Mutating a minibinder against a DUF6916 domain-containing protein

The target is a DUF6916 domain-containing protein from Pararhodospirillum photometricum.

Target sequence: MNLSNPPAWRESMSQPKPLDKSLADLTSADFAPGVAQPWTLVTPQLDIPLILESATEQAHAPAPTLRKPFSLMFHTQEMRYPPQGTYVLRQDDLGAVEVFVVPLGPLLGQPDVFRYQVCFN

Starting binder sequence: SELRLGGFALRLVDLDPEDAALVAALERRVAAGFASLEAHSREQLRRENPALGPPKVSGVELRRLSDDTVAVVIRFTYEDGSVIDQQIEYQIPR

Predicted structure:
């Protein structure tokens, strides 16, 4: 089967990744395939390996025509952490997004497990 | 009566008197980042929902969610009365 016509196109124009859209258009469903998967938080000091624990929606949207707010909860065993701020969040299959990240610090009872939260409104 | 974050009265929910030292420690931790969190959240809400007008903070609270989690809850209210709560869940020491 000859596929030569699409190869270069497919390679350079391959399918957009799920996170390749504006922040306003993202939903919790865009992140759901990444639950329990490895992610990377890119910071000026280091790349932090993360595991996505959950993507949780609020019970209702602020208005009928608006996106339901949702949040992401991540954890890591990397104890070095950045200040609160905006960083790139990357996943190999889903793509990347620049988001405001809240470092939550160590989990009670597991002092070597840190959590991060990202909120989408 | 007079705990505050970013100039807003801070309400405590489901926190008992034994939590006072915890509240003080968490307040210091949260206060360091509160202005940037509130400003970012308000600007994001404004940009994503321009038809609703600019939102205002209408409440800030610390709410115990579990034995090991307290949330900072920032309530934003749009001009039409629509409400969105931003909830940041902090791991607490025991």
């Amino acid at each position: 089967m000859n596929l030569s016509n699409p190869p270069a196109w497919r390679e350079s124009m391959s399918q957009p990744k799920p996170l390749d859209k504006s922040l306003a258009d993202l939903t919790s469903a865009d992140f759901a395939p990444g639950v329990a998967q490895p992610w990377t938080l890119v910071t000026p000091q280091l790349d932090i390996p993360l595991i996505l624990e959950s993507a949780t929606e609020q019970a209702h949207a602020p208005a009928p025509t608006l996106r339901k707010p949702f949040s992401l909860m991540f954890h890591t065993q990397e104890m070095r952490y950045p200040p609160q701020g905006t960083y790139v969040l990357r996943q190999d299959d889903l793509g990347a997004v620049e988001v405001f990240v809240v470092p939550l610090g160590p989990l009670l009872g597991q002092p070597d497990v840190f959590r991060y939260q990202v909120c989408f409104n | 009566s007079e705990l505050r974050l970013g100039g807003f009265a801070l309400r405590l929910v489901d926190l008992d008197p034994e939590d006072a030292a915890l509240v003080a420690a968490l307040e210091r931790r949260v206060a360091a980042g509160f202005a940037s969190l509130e400003a970012h959240s308000r600007e994001q809400l404004r940009r994503e929902n321009p038809a609703l007008g600019p939102p205002k903070v209408s409440g800030v609270e610390l709410r115990r969610l579990s034995d090991d989690t307290v949330a900072v809850v920032i309530r934003f209210t749009y001009e039409d009365g629509s409400v969105i709560d931003q909830q940041i869940e902090y791991q607490i020491p025991r």

Every structure and outcome here comes from computation, and none has been measured at the bench.

The first variant changes Gly33 to Thr in the binder's first helix, where the glycine backbone hydrogen-bonds to the target's Gln84. Its predicted affinity comes out behind that of the starting design, which remains our reference. The variant has no reliably placed complex, so we cannot see what becomes of the bond. Threonine adds a branched side chain where there was none, and this version of the binder may not accommodate it.

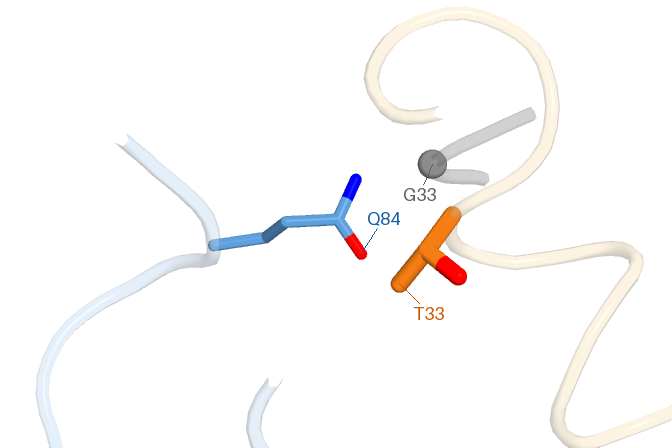
Gly33 to Thr near the target's Gln84, with the old side chain in gray, the new one in orange and target residues in blue, as in all the close-ups. Dashes in these pictures mark polar contacts in a single prediction; the text goes by what most predictions agree on, which may be fewer bonds.

Next come two binder mutations together, Asp67 to Glu and Glu89 to Gln. Asp67 lies in a loop with no consistent target contact, while Glu89, in the fourth strand, makes a backbone hydrogen bond to the target's Gln117. The variant is predicted to lose a great deal of affinity, and both mutations are dropped. Again the docking is too uncertain to read. Glutamine could make the same backbone bond, so the lost charge is one suspect, but we cannot separate it from the loop change.

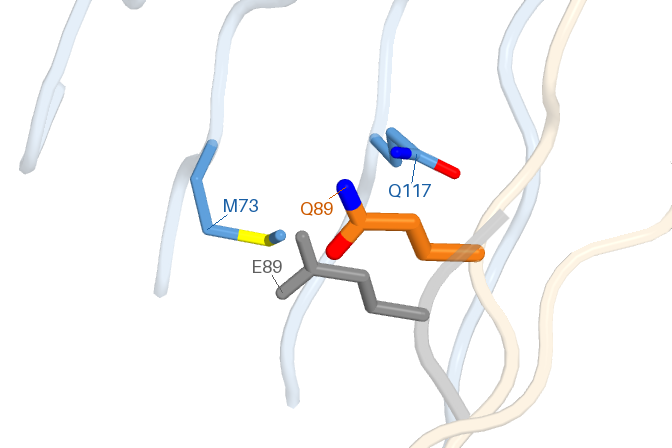
Glu89 to Gln, with the target's Met73 and Gln117.

Glu27 to Arg reverses a charge on the binder's first helix, at a residue with no steady hold on the target. One would expect this variant to bind more tightly than the reference, and it becomes the new reference. Arginine makes no regular target contact either, so the contacts do not explain the gain. An effect on the helix itself or on longer-range electrostatics is possible.

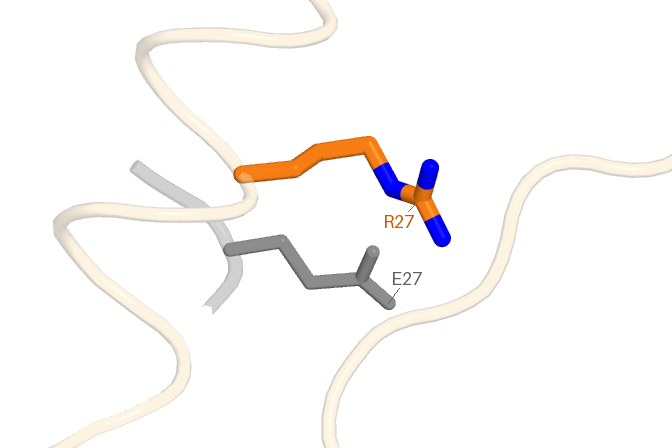
Glu27 to Arg, with no target residue close enough to be drawn.

Pro93 to Met alters a loop residue near the binder's C-terminus that rests against the target's Leu108. For this binder, the mutation is predicted to be about neutral, so proline stays. Methionine only grazes Leu108, while the binder's Leu37 picks up contact with the target's Phe100. The two changes may offset each other, or this peripheral contact may simply matter little.

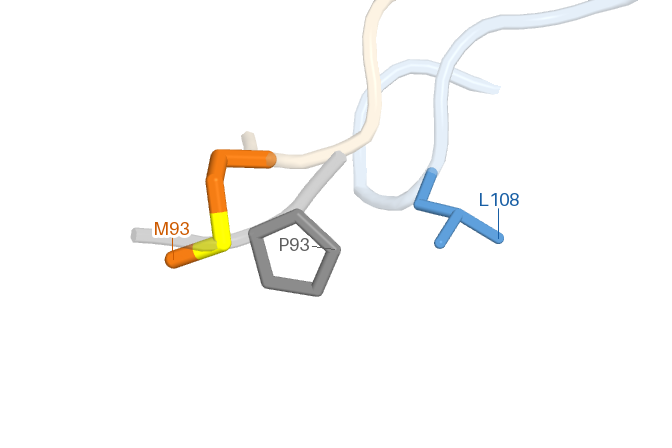
Pro93 to Met beside the target's Leu108.

Ser36 to Tyr replaces a small residue on the first helix that hydrogen-bonds to the target's Gln84. Its computed effect is to reduce binding sharply, and the reference keeps its serine. No dependable arrangement of the two proteins emerges. Tyrosine also carries a hydroxyl, but at the far end of a large ring, so it probably cannot make the same bond and may crowd the helix away from the target.

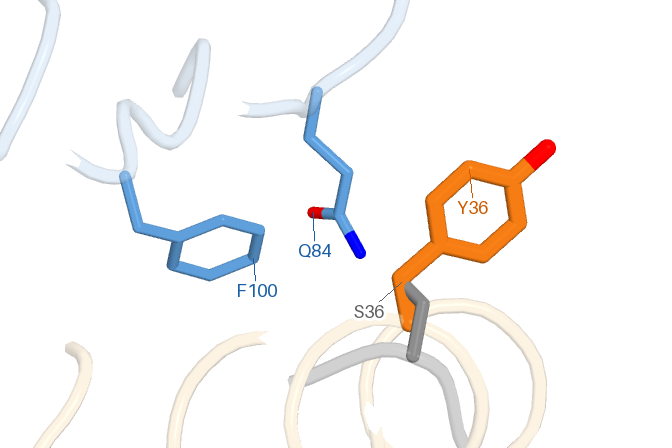
Ser36 to Tyr, with the target's Gln84 and Phe100.

Asp85 to Ala trims a residue in the binder's fourth strand whose backbone hydrogen-bonds to the target's Gln58. The prediction is a much worse binder, and the mutation is discarded. The variant cannot be placed on the target with confidence. Since alanine can make the same backbone bond, the carboxylate may have a role that the contacts do not reveal.

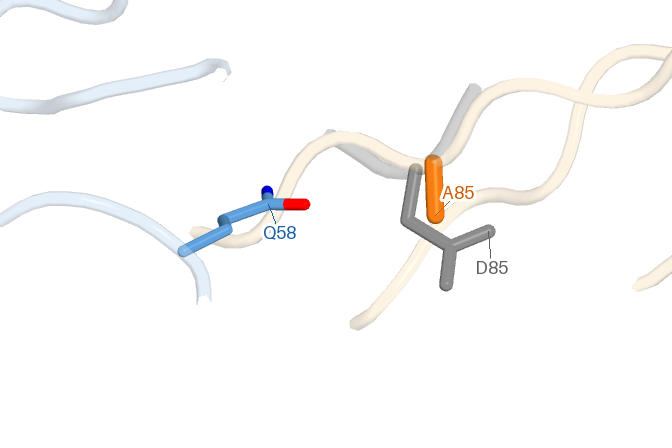
Asp85 to Ala near the target's Gln58, with the variant laid onto the earlier design's pose.

The next variant pairs Leu52 to Met with Gln87 to Glu. The binder's Leu52, in a loop, only brushes the target's Leu66, and its Gln87, in the fourth strand, makes a backbone hydrogen bond to the target's Gln117. The modelled affinity comes out ahead of the reference, and both mutations are carried forward. Met52 now packs against Leu66, and Glu87 keeps the backbone bond. The binder's Leu37, Glu48 and Asn49 gain contact with the target's Phe100, Ala24 and Leu66, respectively, while its Pro93 leaves Leu108. The longer, flexible methionine plausibly reaches a hydrophobic partner that leucine nearly misses, but neither mutation is tested alone, so neither can take the credit.

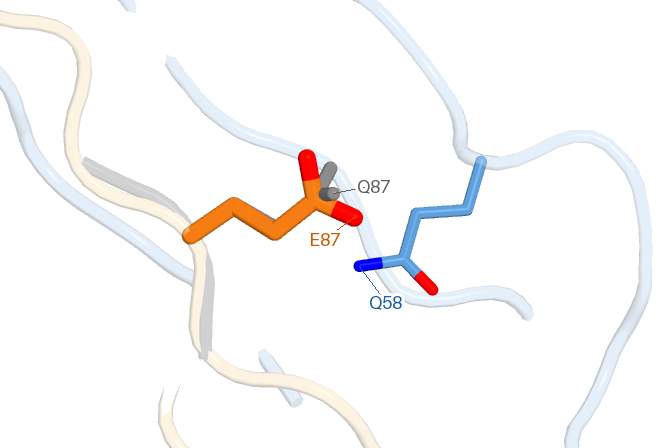
Gln87 to Glu, with the target's Gln58.

Gly33 to Thr now returns on a binder carrying Arg27, Met52 and Glu87, where the glycine backbone still bonds to the target's Gln84. This time the variant is predicted to gain affinity, and it becomes the reference. Thr33 preserves the backbone bond. Farther along the helix, His40 packs against the target's Gly85 and hydrogen-bonds to its Thr86, and the binder's Gln44 meets the target's Val99. The binder's Glu48 and Ile88 give up contacts with Ala24 and Gln117, respectively. Threonine may help the helix settle against the target, but given its earlier result, any such benefit seems to depend on the mutations acquired in between.

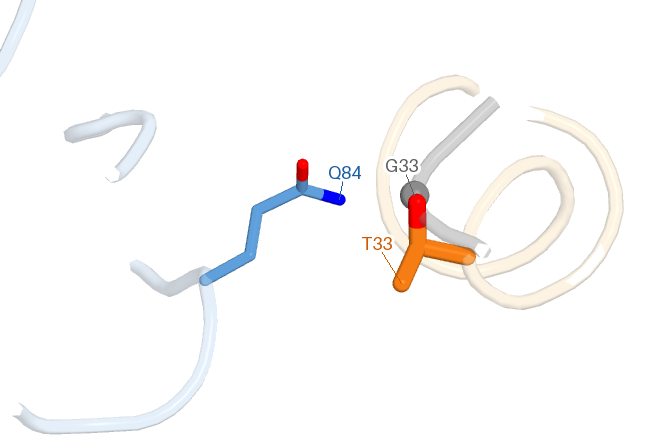
Gly33 to Thr, with the target's Gln84.

Ile88 to Gln puts a polar side chain in the binder's fourth strand, where isoleucine packs against the target's Val102. One would expect this variant to bind far more weakly than the reference, and it is set aside. Glutamine still touches Val102, and the binder's Gln86 gains a hydrogen bond to the target's Asn121. However, Gln86 loses the target's Cys119, and the binder's Arg29 and Tyr90 both let go of Leu104. An amide is probably a poor fit for this hydrophobic patch, and the disturbance appears to spread to neighboring contacts.

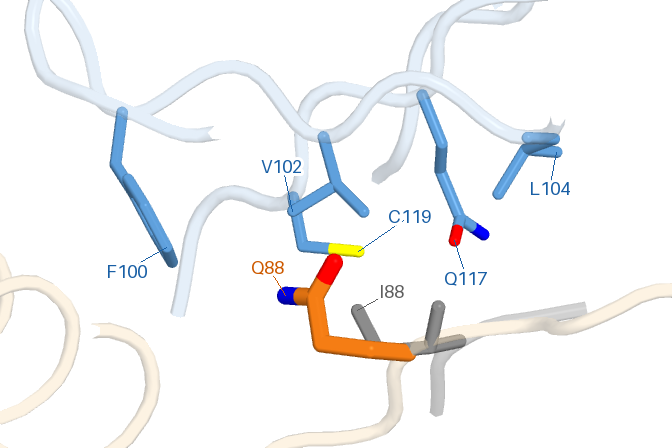
Ile88 to Gln among the target's Phe100, Val102, Leu104, Gln117 and Cys119.

Glu48 to Tyr changes a residue near the end of the binder's first helix. The glutamate forms a salt bridge with the target's Arg67, hydrogen-bonds to the backbone of Asn121, and packs against both as well as Leu23 and Phe120. For this binder, the mutation is predicted to hinder binding severely, so glutamate stays. Tyrosine retains only the contact with Leu23. The binder's Glu89 gains packing against Gln117, but its His40, Gln44 and Arg47 lose hydrogen bonds to the target's Thr86, Cys119 and Glu98, respectively. A bulky neutral ring cannot replace the charge pair, and the helix seems to loosen without that anchor.

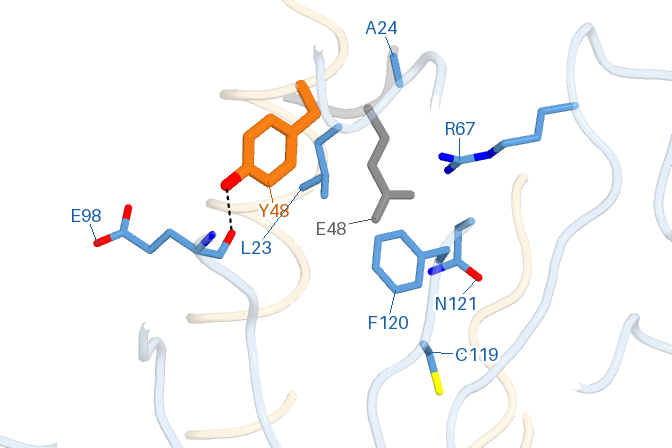
Glu48 to Tyr, with the target's Leu23, Ala24, Arg67, Glu98, Cys119, Phe120 and Asn121.

Ile88 to Pro revisits the binder's strand position facing the target's Val102. What it does to predicted binding is reduce it greatly, and isoleucine is retained. Proline still touches Val102, and new contacts join the binder's Pro50 to Ala24 and its Tyr90 to the target's Gln84. Meanwhile the binder's Arg29 and Ser36 lose their hydrogen bonds to the target's Leu104 and Gln84, and its Gln86 comes off Cys119. Proline lacks a backbone NH and tends to distort strands. Taken with the glutamine result, this suggests that the position needs a side chain that is both hydrophobic and suited to a strand.

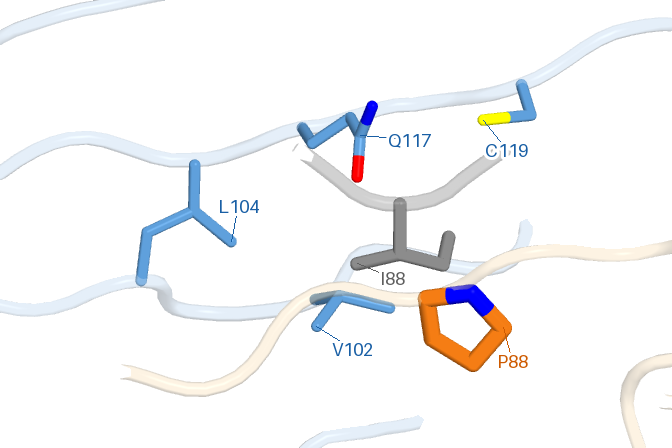
Ile88 to Pro, with the target's Val102, Leu104, Gln117 and Cys119.

Val83 to Gln sits earlier in the same binder strand, where valine makes only glancing contact with the target's Pro62. This is probably a neutral change by the prediction, and the reference stands. Glutamine is just as loosely associated with Pro62, and the binder's neighboring Ile84 loses contact with the target's Leu66. Position 83 appears peripheral enough to accept a polar side chain.

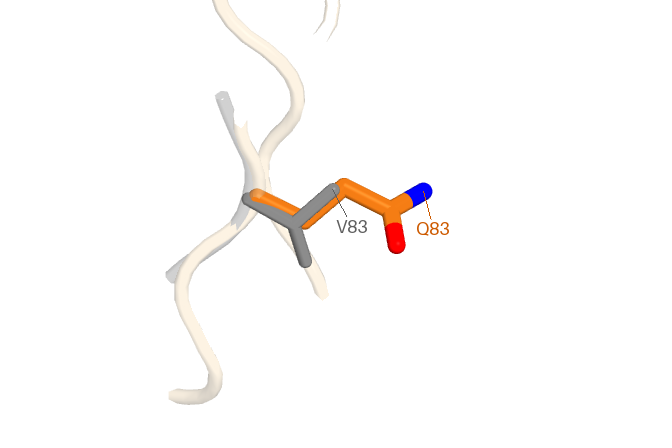
Val83 to Gln, with no target residue near enough to be drawn.

Arg47 to Gln and Gln91 to Ala are tried together. On the binder's helix, Arg47 lies against the target's Leu23 and hydrogen-bonds to the backbone of Glu98, while on its strand, Gln91 packs against Leu107 and Leu108. The computed affinity comes out far behind the reference, and neither mutation is kept. Gln47 holds on to Leu23 but lacks the hydrogen bond, and Ala91 leaves both leucines, merely skimming the target's Arg115. The binder's Ile84 also loses Leu66. Both replacements are shorter and probably fail to reach their old partners, though we cannot say which costs more.

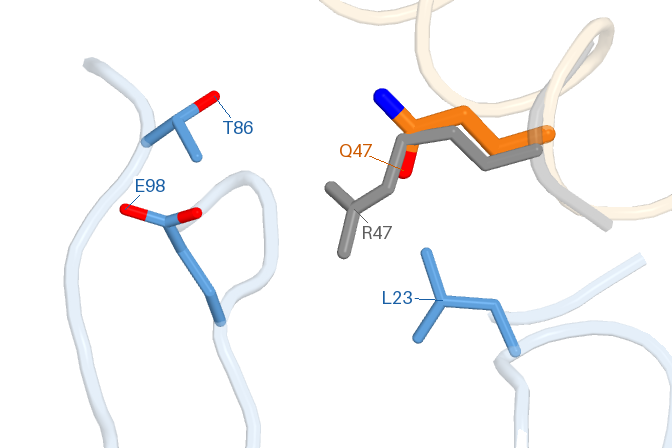
Arg47 to Gln, with the target's Leu23, Thr86 and Glu98.

Another pair combines Ser41 to Met with Glu87 to Asp. The binder's Ser41 sits against the target's Phe100, and its Glu87 makes the backbone hydrogen bond to Gln117. The variant is predicted to lose much of its affinity, so the reference is unchanged. Asp87 keeps the backbone bond, but Met41 finds no lasting contact. The binder's His40 loses its bond to the target's Thr86, and its Glu48 and Gln86 lose packing against the target's Arg67 and Cys119. Methionine may be too large for the space beside Phe100, although the shorter acid at position 87 could equally be responsible.

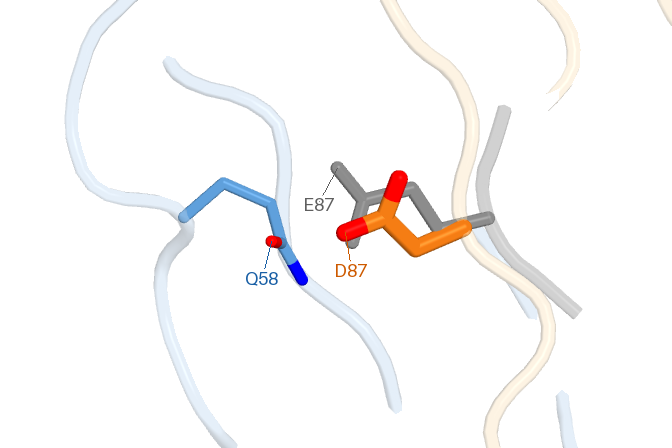
Glu87 to Asp, with the target's Gln58.

Glu48 to Arg reverses the charge of the binder residue that pairs with the target's Arg67 and bonds to the backbone of Asn121. One would expect much weaker binding than for the reference, and the mutation is not adopted. Arg48 hydrogen-bonds to the backbones of the target's Ala24 and Asn121, but it brings a positive charge right up to Arg67, and the binder shifts on the target. Its Thr33 and Gln44 make new contacts with the target's Gln84 and Asn121, while Leu37 leaves Phe100 and His40 leaves Gly85 and Thr86. Repulsion in place of a salt bridge is the likely cause, and the new hydrogen bonds apparently do not compensate.

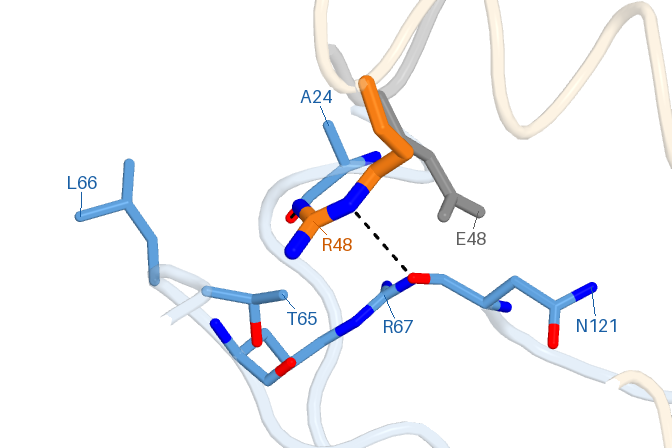
Glu48 to Arg, with the target's Ala24, Thr65, Leu66, Arg67 and Asn121, and the old binder laid onto the new pose.

Glu48 to Ile offers a hydrophobic side chain at the same site, where the binder's glutamate touches the target's Leu23 and Phe120 alongside its polar partners. For this binder, the mutation is modelled as hindering binding badly, and glutamate again stays. Isoleucine packs against Leu23 and Ala24 but makes neither the salt bridge nor the hydrogen bond. The binder's His40 loses the target's Gly85 and Thr86, and its Gln44 loses Val99. Aromatic, basic and aliphatic replacements all fare poorly here, which points to the carboxylate as the feature that matters.

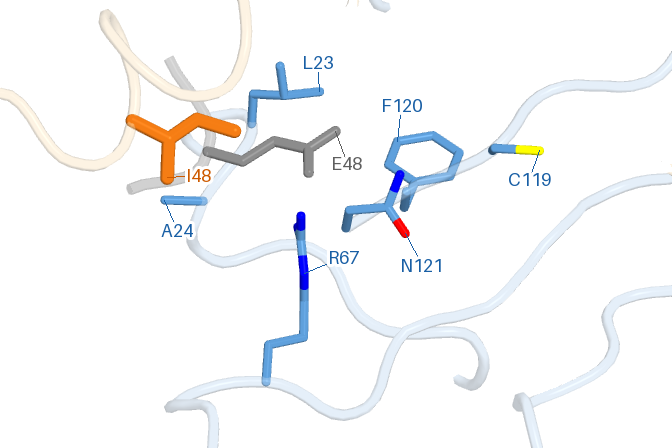
Glu48 to Ile, with the target's Leu23, Ala24, Arg67, Cys119, Phe120 and Asn121.

Arg29 to Val shortens a residue on the binder's first helix that hydrogen-bonds to the backbone of the target's Leu104. Its predicted effect is to reduce binding, and the arginine is kept. Valine has no persistent contact with the target, though the binder's Ser36 gains some packing against the target's Gln84. A short nonpolar side chain can neither reach the Leu104 backbone nor donate a hydrogen bond, which probably accounts for the loss.

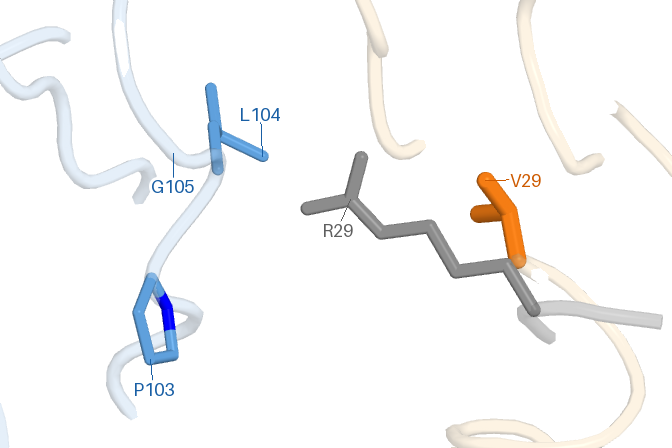
Arg29 to Val, with the target's Pro103, Leu104 and Gly105.

The best design overall is therefore the reference carrying Glu27 to Arg, Gly33 to Thr, Leu52 to Met and Gln87 to Glu. It is predicted to bind far better than the starting design, with a confidently modelled interface.

Final binder sequence: SELRLGGFALRLVDLDPEDAALVAALRRRVAATFASLEAHSREQLRRENPAMGPPKVSGVELRRLSDDTVAVVIRFTYEDGSVIDQEIEYQIPR

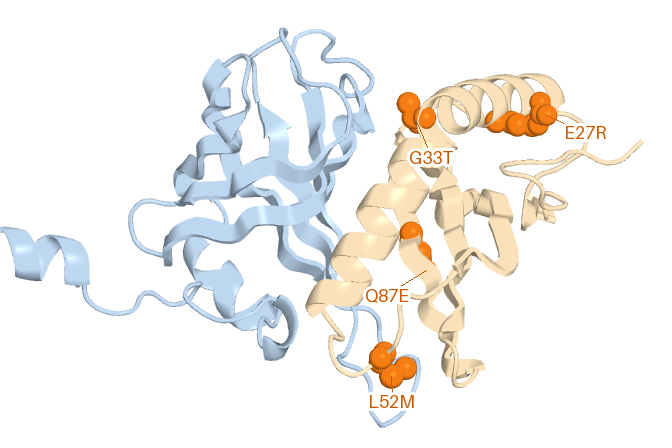
The whole final complex, with the target in pale blue, the binder in pale orange and the side chains that differ from the start as orange spheres.

For this target, the predictions favor a binder that presents a helix and a strand together. On the helix, the clearest preference is for glutamate at position 48, pairing with the target's Arg67 and bonding to the backbone of Asn121. They also favor a long hydrogen-bond donor at 29 for the Leu104 backbone and a small polar residue at 36 for the target's Gln84. The binder's Leu37, His40, Ser41 and Gln44 gather around the target's Phe100, and its Arg47 reaches the Glu98 backbone, although these are not tested singly.

On the strand, the favored arrangement has the backbones of binder residues 87 and 89 bonded to the target's Gln117, with a hydrophobic, strand-forming residue such as isoleucine at 88 against Val102. The binder's Tyr90 and Gln91 cover Leu104, Leu107 and Leu108, and Asp85 is worth keeping. Arg27 helps for reasons the contacts leave open, Met52 and Glu87 are supported only as a pair, and Thr33 is favored only with those three in place. Binder positions 83 and 93 tolerate the changes tried. The predictions argue against bulk at 36, glutamine or proline at 88, a short nonpolar residue at 29, and giving up the negative charge at 48.